Our target is the large subunit of bacterial isopropylmalate isomerase, or a part of it: MMSSKLTGGCLCGAVRYHSPAEPVLAAHCHCDDCRRSSGTGHCTHVVMPESGFTVTGEVRFFDRPADSGSMVGRGFCPACGSPIYSTNSMMPDKVFIRASSLDDPEAAKPAMTVYASRAPSWDPIDPALPAFPEMPTGGPKAAIPAA

We start from this 82-residue minibinder: YEKVIEEAKEEFEDVMEEEFGGLSEEEREEVREDVTAFADEFFGLAVKPGGGDPELQEELARRNAESFMKVAIFFLQARYLQ

Computed backbone of the complex, before any changes:
């Protein structure tokens, strides 16, 4: 039932992307960087393999070190400002699509929320999803894709 | 609830061979430790059925187990296979 072809782009149409791959995972993040870069209290990321991910148009990146020590590049359309996707230096084989740029918004199927303790009250958390106050503390917490 | 966690860990052993088969035995044991720790945390945070409809409770448990597998594979691939 899930589409094997994922497409999207910016508000003005100058940036487009597509991939034939299935999404690896999707998640909500309320960290401060995601809040400030999303236009609301969180980002929703759809993780896709970098292989097969094709972008046309100019995407400009703003790079920041994350708390994990990885370098996160946040790509946006310089003509309209729409966020498009992010990169993470610790996961060079992945891209982190901003769900807000999807042509079909239902292609995002979030499995969890991270940094839920930072969510502002006006941006409520989905009660059906596991909500981690920060990053998960069990397992490999250094692999955060967007924080 | 504990049965869902144990079933998820057993299912991850199949994934271990498929996705992590190139790791050393020491690395595989680290993966198992990470899976256990993450399962405890993930399922401890999953929405618990609070006296609601038993069919809804069972459906939430299935969804959480499926979500756990996707999330665990992603984080562990990022840590061990980059």
């Amino acid at each position: 039932m899930m589409s094997s072809k994922l497409t999207g782009g910016c508000l003005c149409g100058a940036v487009r992307y597509h991939s034939p791959a299935e999404p690896v995972l999707a998640a909500h993040c309320h960290c401060d960087d995601c809040r400030r870069s999303s236009g609301t209290g969180h980002c929703t990321h759809v993780v896709m393999p970098e292989s097969g991910f094709t972008v046309t148009g100019e995407v400009r990146f703003f790079d920041r070190p994350a708390d994990s020590g990885s370098m996160v590049g946040r790509g946006f359309c310089p003509a309209c400002g729409s966020p498009i996707y992010s990169t993470n230096s610790m996961m060079p084989d992945k891209v982190f699509i901003r769900a807000s740029s999807l042509d079909d918004p239902e292609a995002a199927k979030p499995a969890m929320t991270v940094y839920a303790s930072r969510a502002p009250s006006w941006d409520p958390i989905d009660p059906a999803l596991p909500a981690f106050p920060e990053m998960p503390t069990g397992g490999p917490k250094a692999a955060i894709p967007a924080a | 609830y504990e049965k869902v966690i144990e079933e998820a860990k057993e299912e991850f052993e199949d994934v271990m061979e498929e996705e992590f088969g190139g790791l050393s035995e020491e690395e595989r044991e680290e993966v198992r430790e990470d899976v256990t720790a993450f399962a405890d945390e993930f399922f401890g945070l999953a929405v618990k059925p609070g006296g609601g409809d038993p069919e809804l409770q069972e459906e939430l448990a299935r969804r959480n187990a499926e979500s756990f597998m996707k999330v665990a594979i992603f984080f562990l691939q990022a840590r061990y296979l980059q």

The site is largely nonpolar. Binder helix 2 lies along a target loop, with F38, E41, F42 and L45 gathered around target F132. Helix 3 sets binder V71, F74 and F75 against target strand residues such as L25 and the loop methionines M91, M112 and M135.

All structures and binding effects here are computed, not measured. We compare each mutant with the reference, the best design so far, which at first is the starting design.

## Mutant 1

A46I/F74A ranks lower than the reference. Binder A46 only grazes target P130, but binder F74 rests against target V24, L25, V47, M91, K94 and F96. Removing that ring probably leaves a nonpolar patch uncovered, though the mutant has no reliable pose to confirm it.

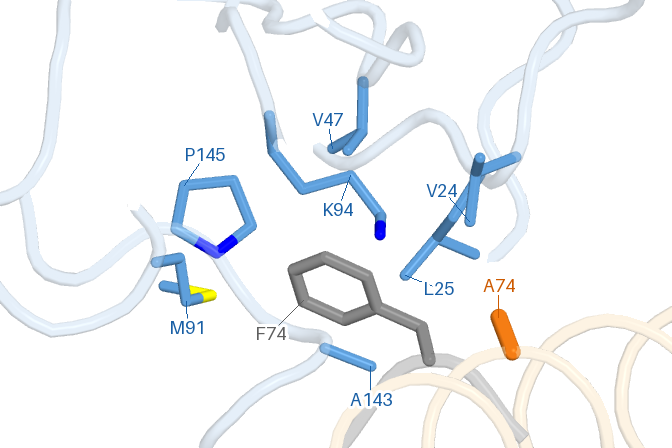
Binder F74A amid target V24, L25, V47, M91 and K94, with the old side chain gray, the new one orange and the target residues blue. These views use one predicted model apiece and draw its polar contacts as dashes; the description keeps to bonds found in a majority of the models.

## Mutant 2

E41Q/Q82L is predicted to impair binding. Binder E41 lies against target F132 and P136, and hydrogen-bonds to target T137 and the backbone of T137 and G138. Binder Q82 hardly reaches the target. The new contacts are uncertain, but a neutral amide may accept those bonds less well than a carboxylate.

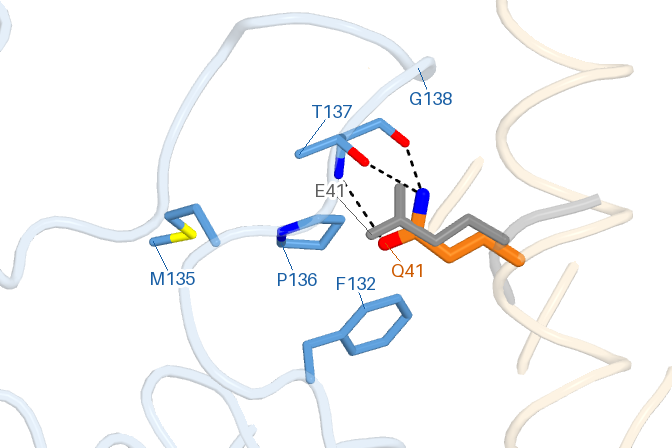
Binder E41Q beside target F132, P136, T137 and G138.

## Mutant 3

V71W/R79V ranks lower, and cannot be placed with confidence. In the reference, binder V71 fits against target L25 and M112, while binder R79 leans on target P140. Tryptophan may be too bulky for the valine's place, although either mutation could be responsible.

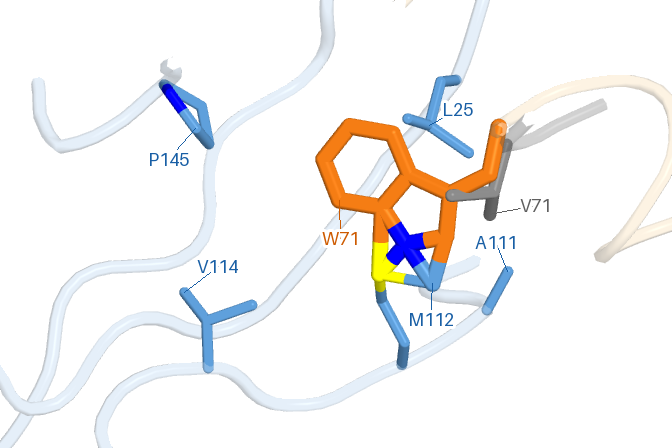
Binder V71W near target L25, A111 and M112.

## Mutant 4

With D34T/A37I, predicted binding diminishes. Binder D34 and A37 originally meet target P140 and G138, respectively, and where their replacements sit is unclear. Both new side chains branch close to the backbone, which might strain helix 2 or crowd the target loop.

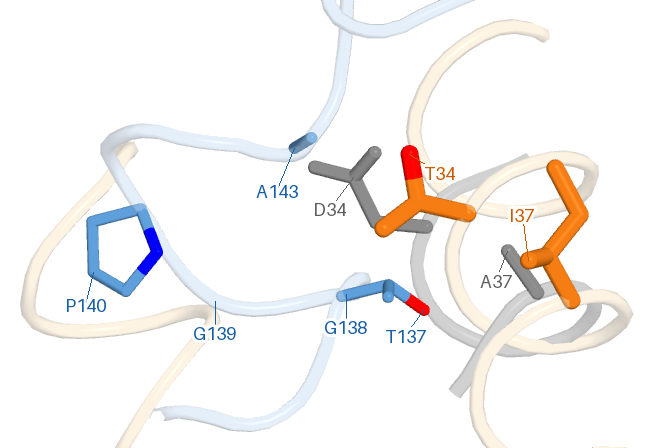
Binder D34T/A37I along target T137, G138, G139 and P140.

## Mutant 5

D34N/F38R also ranks lower, without a dependable pose. Binder position 34 loses its charge beside target P140, and binder F38 gives up the ring that lies on target F132 and P136. A charged arginine plausibly suits those nonpolar neighbours poorly.

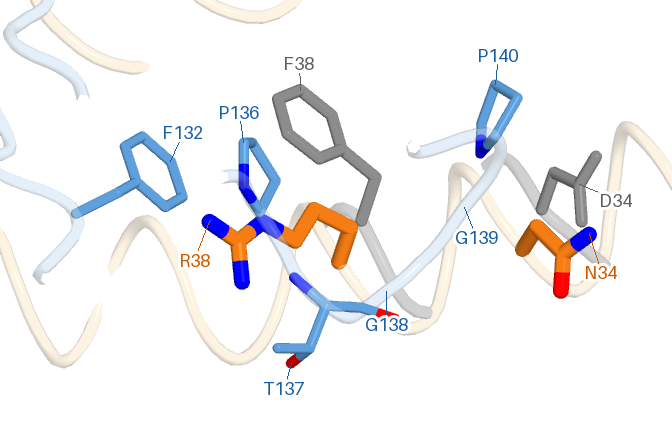
Binder D34N/F38R, laid onto the reference pose, near target F132, P136 and P140.

## Mutant 6

R63H/F75V is predicted to diminish binding. Binder R63 has no stable target contact, whereas binder F75 reaches target M112, M135 and A143. The mutant's placement is unresolved, but valine may be too short to span that patch.

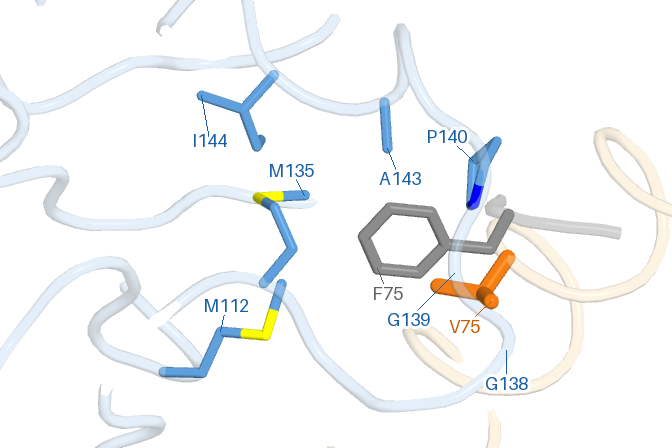
Binder F75V facing target M112, M135 and A143.

## Mutant 7

N64M/F75V ranks lower too, again with uncertain geometry. Binder N64 only brushes target A128 and P130 in the reference. Two setbacks sharing F75V point toward the missing ring, though neither tests it alone.

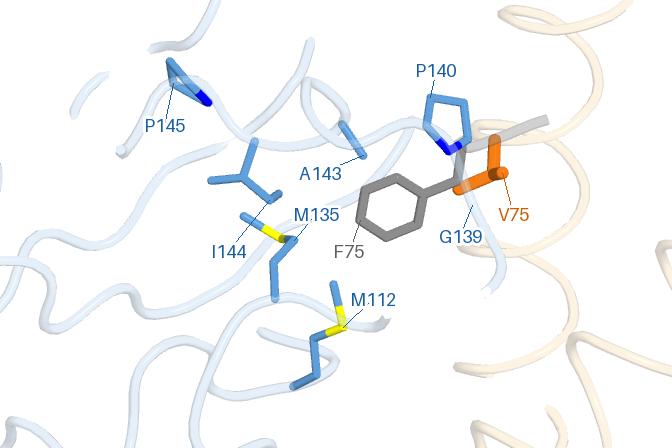
Binder F75V with target M112, M135, P140 and I144.

## Mutant 8

For A78W/R79V, the prediction is impaired binding. Binder A78 sits against target M91, where a tryptophan might not fit, and binder R79 is shortened beside target P140. Lacking a trustworthy pose, we cannot say which matters more.

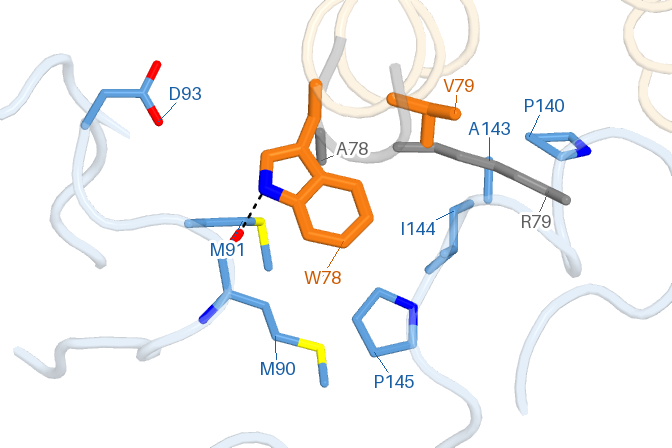
Binder A78W/R79V near target M90, M91, P140 and A143.

## Mutant 9

E41K/L76I ranks lower, and its contacts are undetermined. Binder L76 merely skims target P140, so suspicion falls on binder position 41. Lysine reverses the charge and cannot accept the hydrogen bonds that glutamate takes from target T137 and G138.

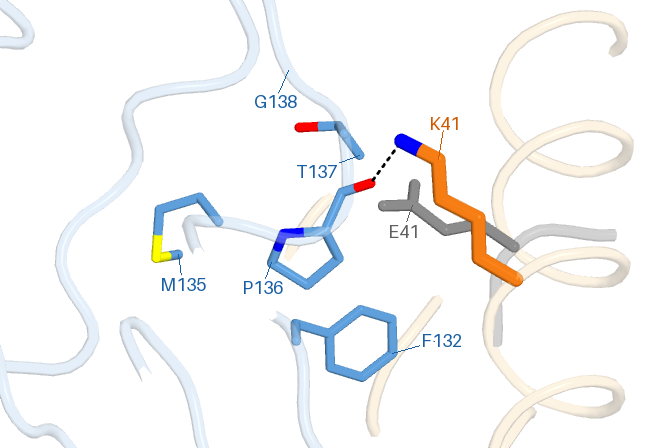
Binder E41K beside target F132, T137 and G138.

## Mutant 10

R63F/R79I is predicted to impair binding. Of these two binder residues, only R79 steadily touches the target, at P140. No convincing pose emerges for the mutant, and the old contacts do little to explain the result.

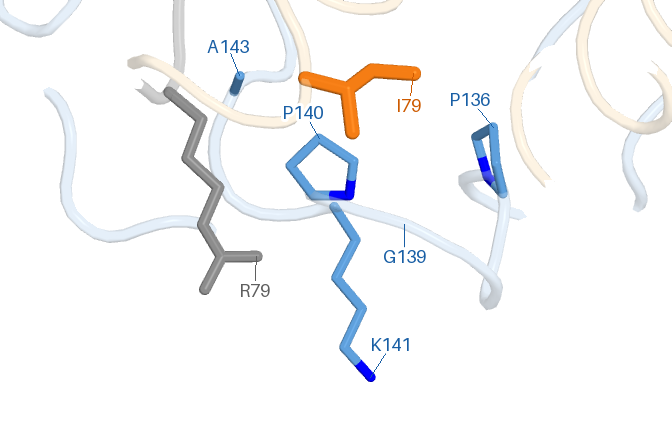
Binder R79I, overlaid on the reference pose, near target G139, P140 and K141.

## Mutant 11

V47A/R79Y ranks about level with the reference and is not kept. Binder position 47 loses its contacts with target P127 and A128. Binder Y79 meets target A143 in place of P140, and binder F75 picks up target I144, so gains may offset losses.

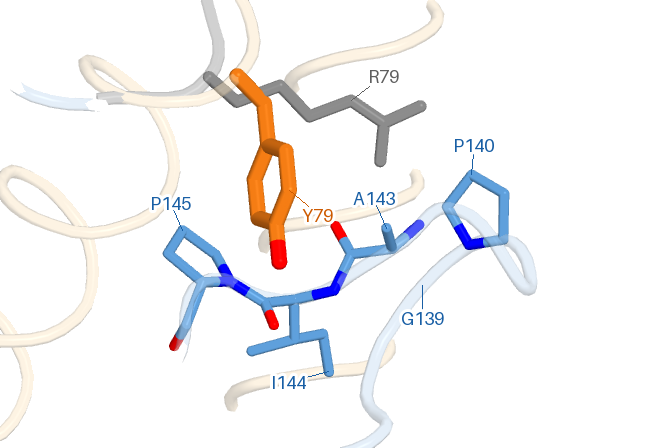
Binder R79Y near target P140, A143 and I144.

## Mutant 12

K70R/A78V leaves predicted binding essentially unchanged, so the reference stays. Binder R70, like the lysine, only grazes target V24 and L25. Binder V78 keeps the contact with target M91, suggesting room for a slightly larger nonpolar group.

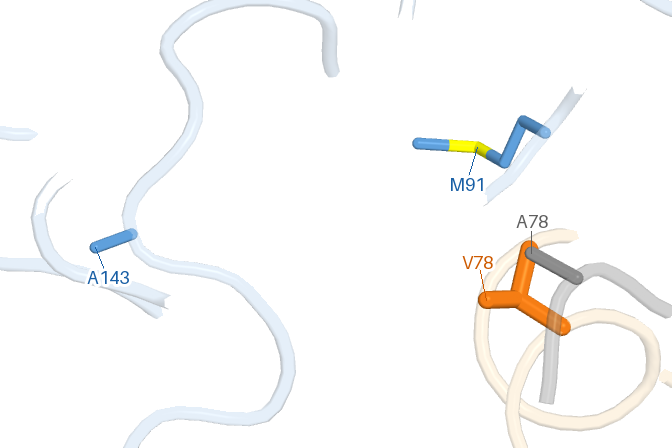
Binder A78V beside target M91 and A143.

## Mutant 13

E41F/Q82Y ranks lower, with no reliable placement. Binder Q82 has only glancing contact with target M90 and P92. The likelier cost is at binder position 41, where a phenyl ring cannot reproduce the hydrogen bonds to the target loop.

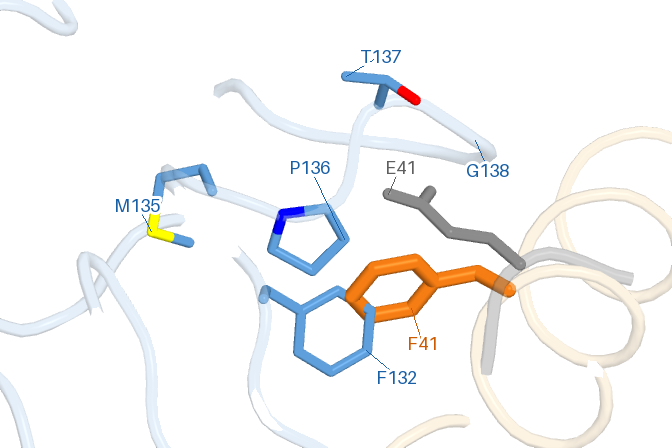
Binder E41F, laid onto the reference pose, by target F132, P136 and T137.

## Mutant 14

E27R/P49S is predicted to boost binding greatly. Binder P49 has no stable target contact, but S49 rests on target P127 and hydrogen-bonds to its backbone. Nearby, binder L45 gains contact with target A131, and binder A46 with target P130.

Serine can donate a hydrogen bond, which proline cannot, and it frees the backbone, perhaps letting helix 2 settle against the loop. Binder position 27 makes no steady contact before or after, although we cannot exclude a contribution from it. Both mutations carry forward into the new reference.

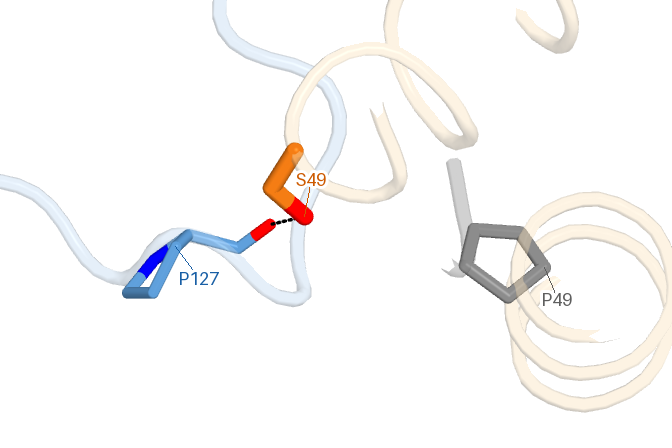
Binder P49S beside target P127, with the old binder laid onto the new pose.

## Mutant 15

S67G/R79K ranks higher still and becomes the reference. Binder S67 sits against target A111, which G67 scarcely reaches. Binder R79 by now only brushes target G138 and G139, and K79 brushes just G138. These lighter contacts do not explain the gain.

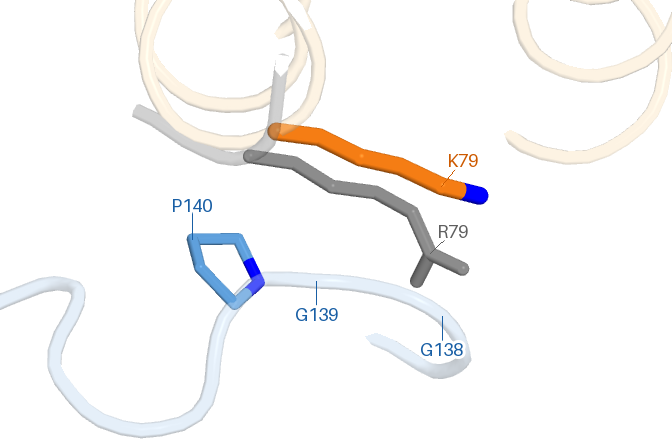
Binder R79K near target G138, G139 and P140.

## Mutant 16

F38Q/N64W ranks far lower than this new reference. Binder F38 now only skims target G138 and G139, while binder N64 hydrogen-bonds to the backbone of target A128. Tryptophan may disrupt that bond, and losing the phenylalanine might loosen the binder's own packing, but the mutant's pose is uncertain.

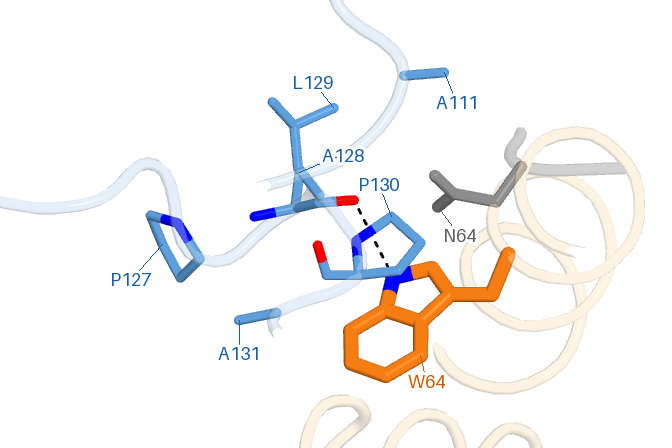
Binder N64W beside target A111, A128, L129 and P130.

## Mutant 17

S49V/F74Y is predicted to impair binding severely, and gives no dependable pose. Valine removes the hydroxyl of binder S49, the residue bonded to target P127. Tyrosine adds one where binder F74 meets target V24, L25, V47 and M91. Either a lost bond or a buried polar group could be costly.

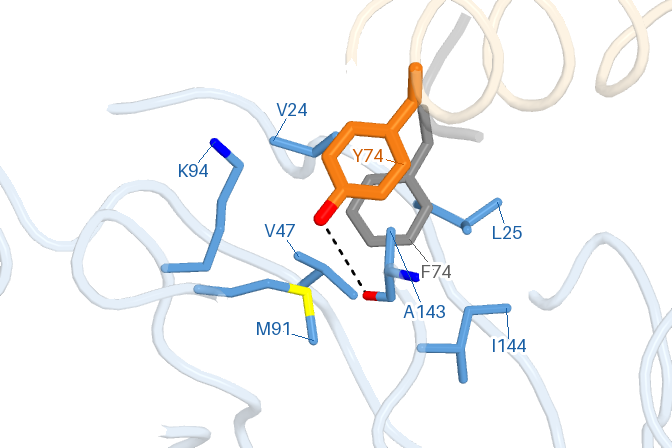
Binder F74Y amid target V24, L25, V47, M91 and K94.

## Mutant 18

With F74R/A78R, predicted binding diminishes sharply. Binder F74 covers a mostly nonpolar patch that includes target K94, and binder A78 now rests on target P140. We cannot place the arginines confidently, but burying positive charges here, near a lysine, is probably unfavorable.

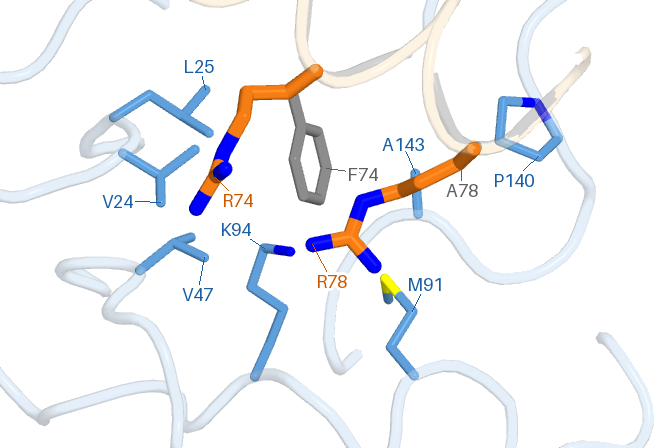
Binder F74R/A78R, overlaid on the reference pose, near target L25, M91, K94 and P140.

## Mutant 19

E41L/N64M ranks far lower. Binder E41 and N64 hydrogen-bond to target T137 and A128, respectively. Their replacements offer only packing, both against target P130 and the leucine also against target F132.

The pose shifts as well. Binder D34 and A37 gain target P140, and binder L45 gains target L129, but binder F42 and L45 leave target F132, and binder A46 leaves target P130. The hydrogen bonds may therefore help hold the helices in register.

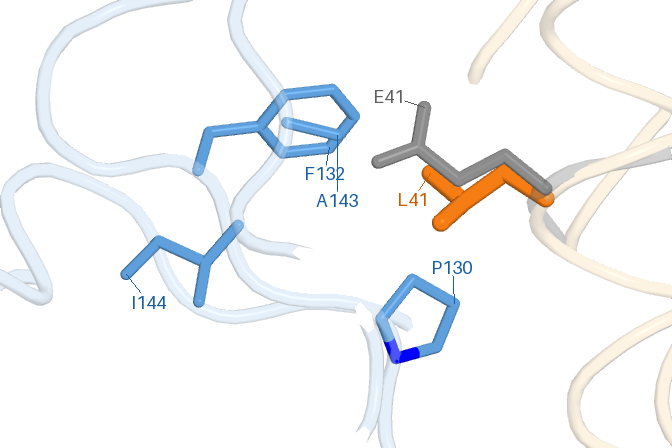
Binder E41L near target P130 and F132, with the old binder laid onto the new pose.

## What the predictions favor

The best design is mutant 15, which carries E27R/P49S/S67G/R79K, ranks far higher than the start and has a confidently predicted interface: YEKVIEEAKEEFEDVMEEEFGGLSEERREEVREDVTAFADEFFGLAVKSGGGDPELQEELARRNAEGFMKVAIFFLQAKYLQ

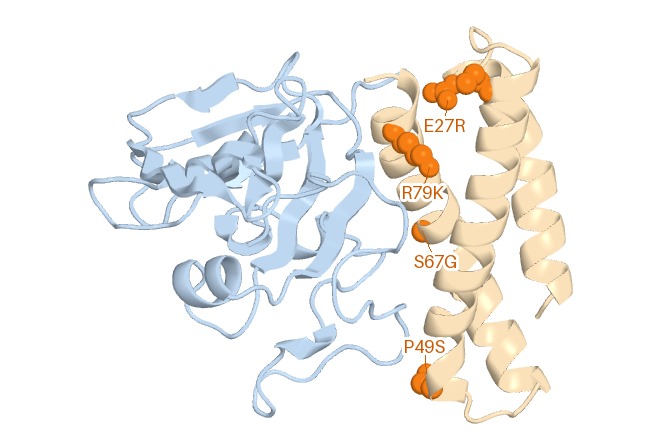
The final complex, with the target pale blue, the binder pale orange and the side chains that differ from the start as orange spheres.

Because the mutations come in pairs, lessons about single positions are inferences. The predictions favor a nonpolar face on binder helix 3: V71 against target L25 and M112, phenylalanine at 74 over the target strands, and phenylalanine at 75 among target M112, M135, P136, P140 and A143. Binder position 78 suits a small residue such as alanine or valine. On helix 2, binder F42 and L45 cover target P130 and F132, with binder A46 alongside.

Around this packing, the predictions favor polar side chains that hydrogen-bond to the target's loop backbone: binder E41 to target T137, binder S49 to target P127, and binder N64 to target A128. They argue against replacing those partners with nonpolar groups, reversing or removing the charge at binder 41, giving up the binder phenylalanines at 38, 74 and 75, or putting tryptophan or arginine into the nonpolar face of helix 3.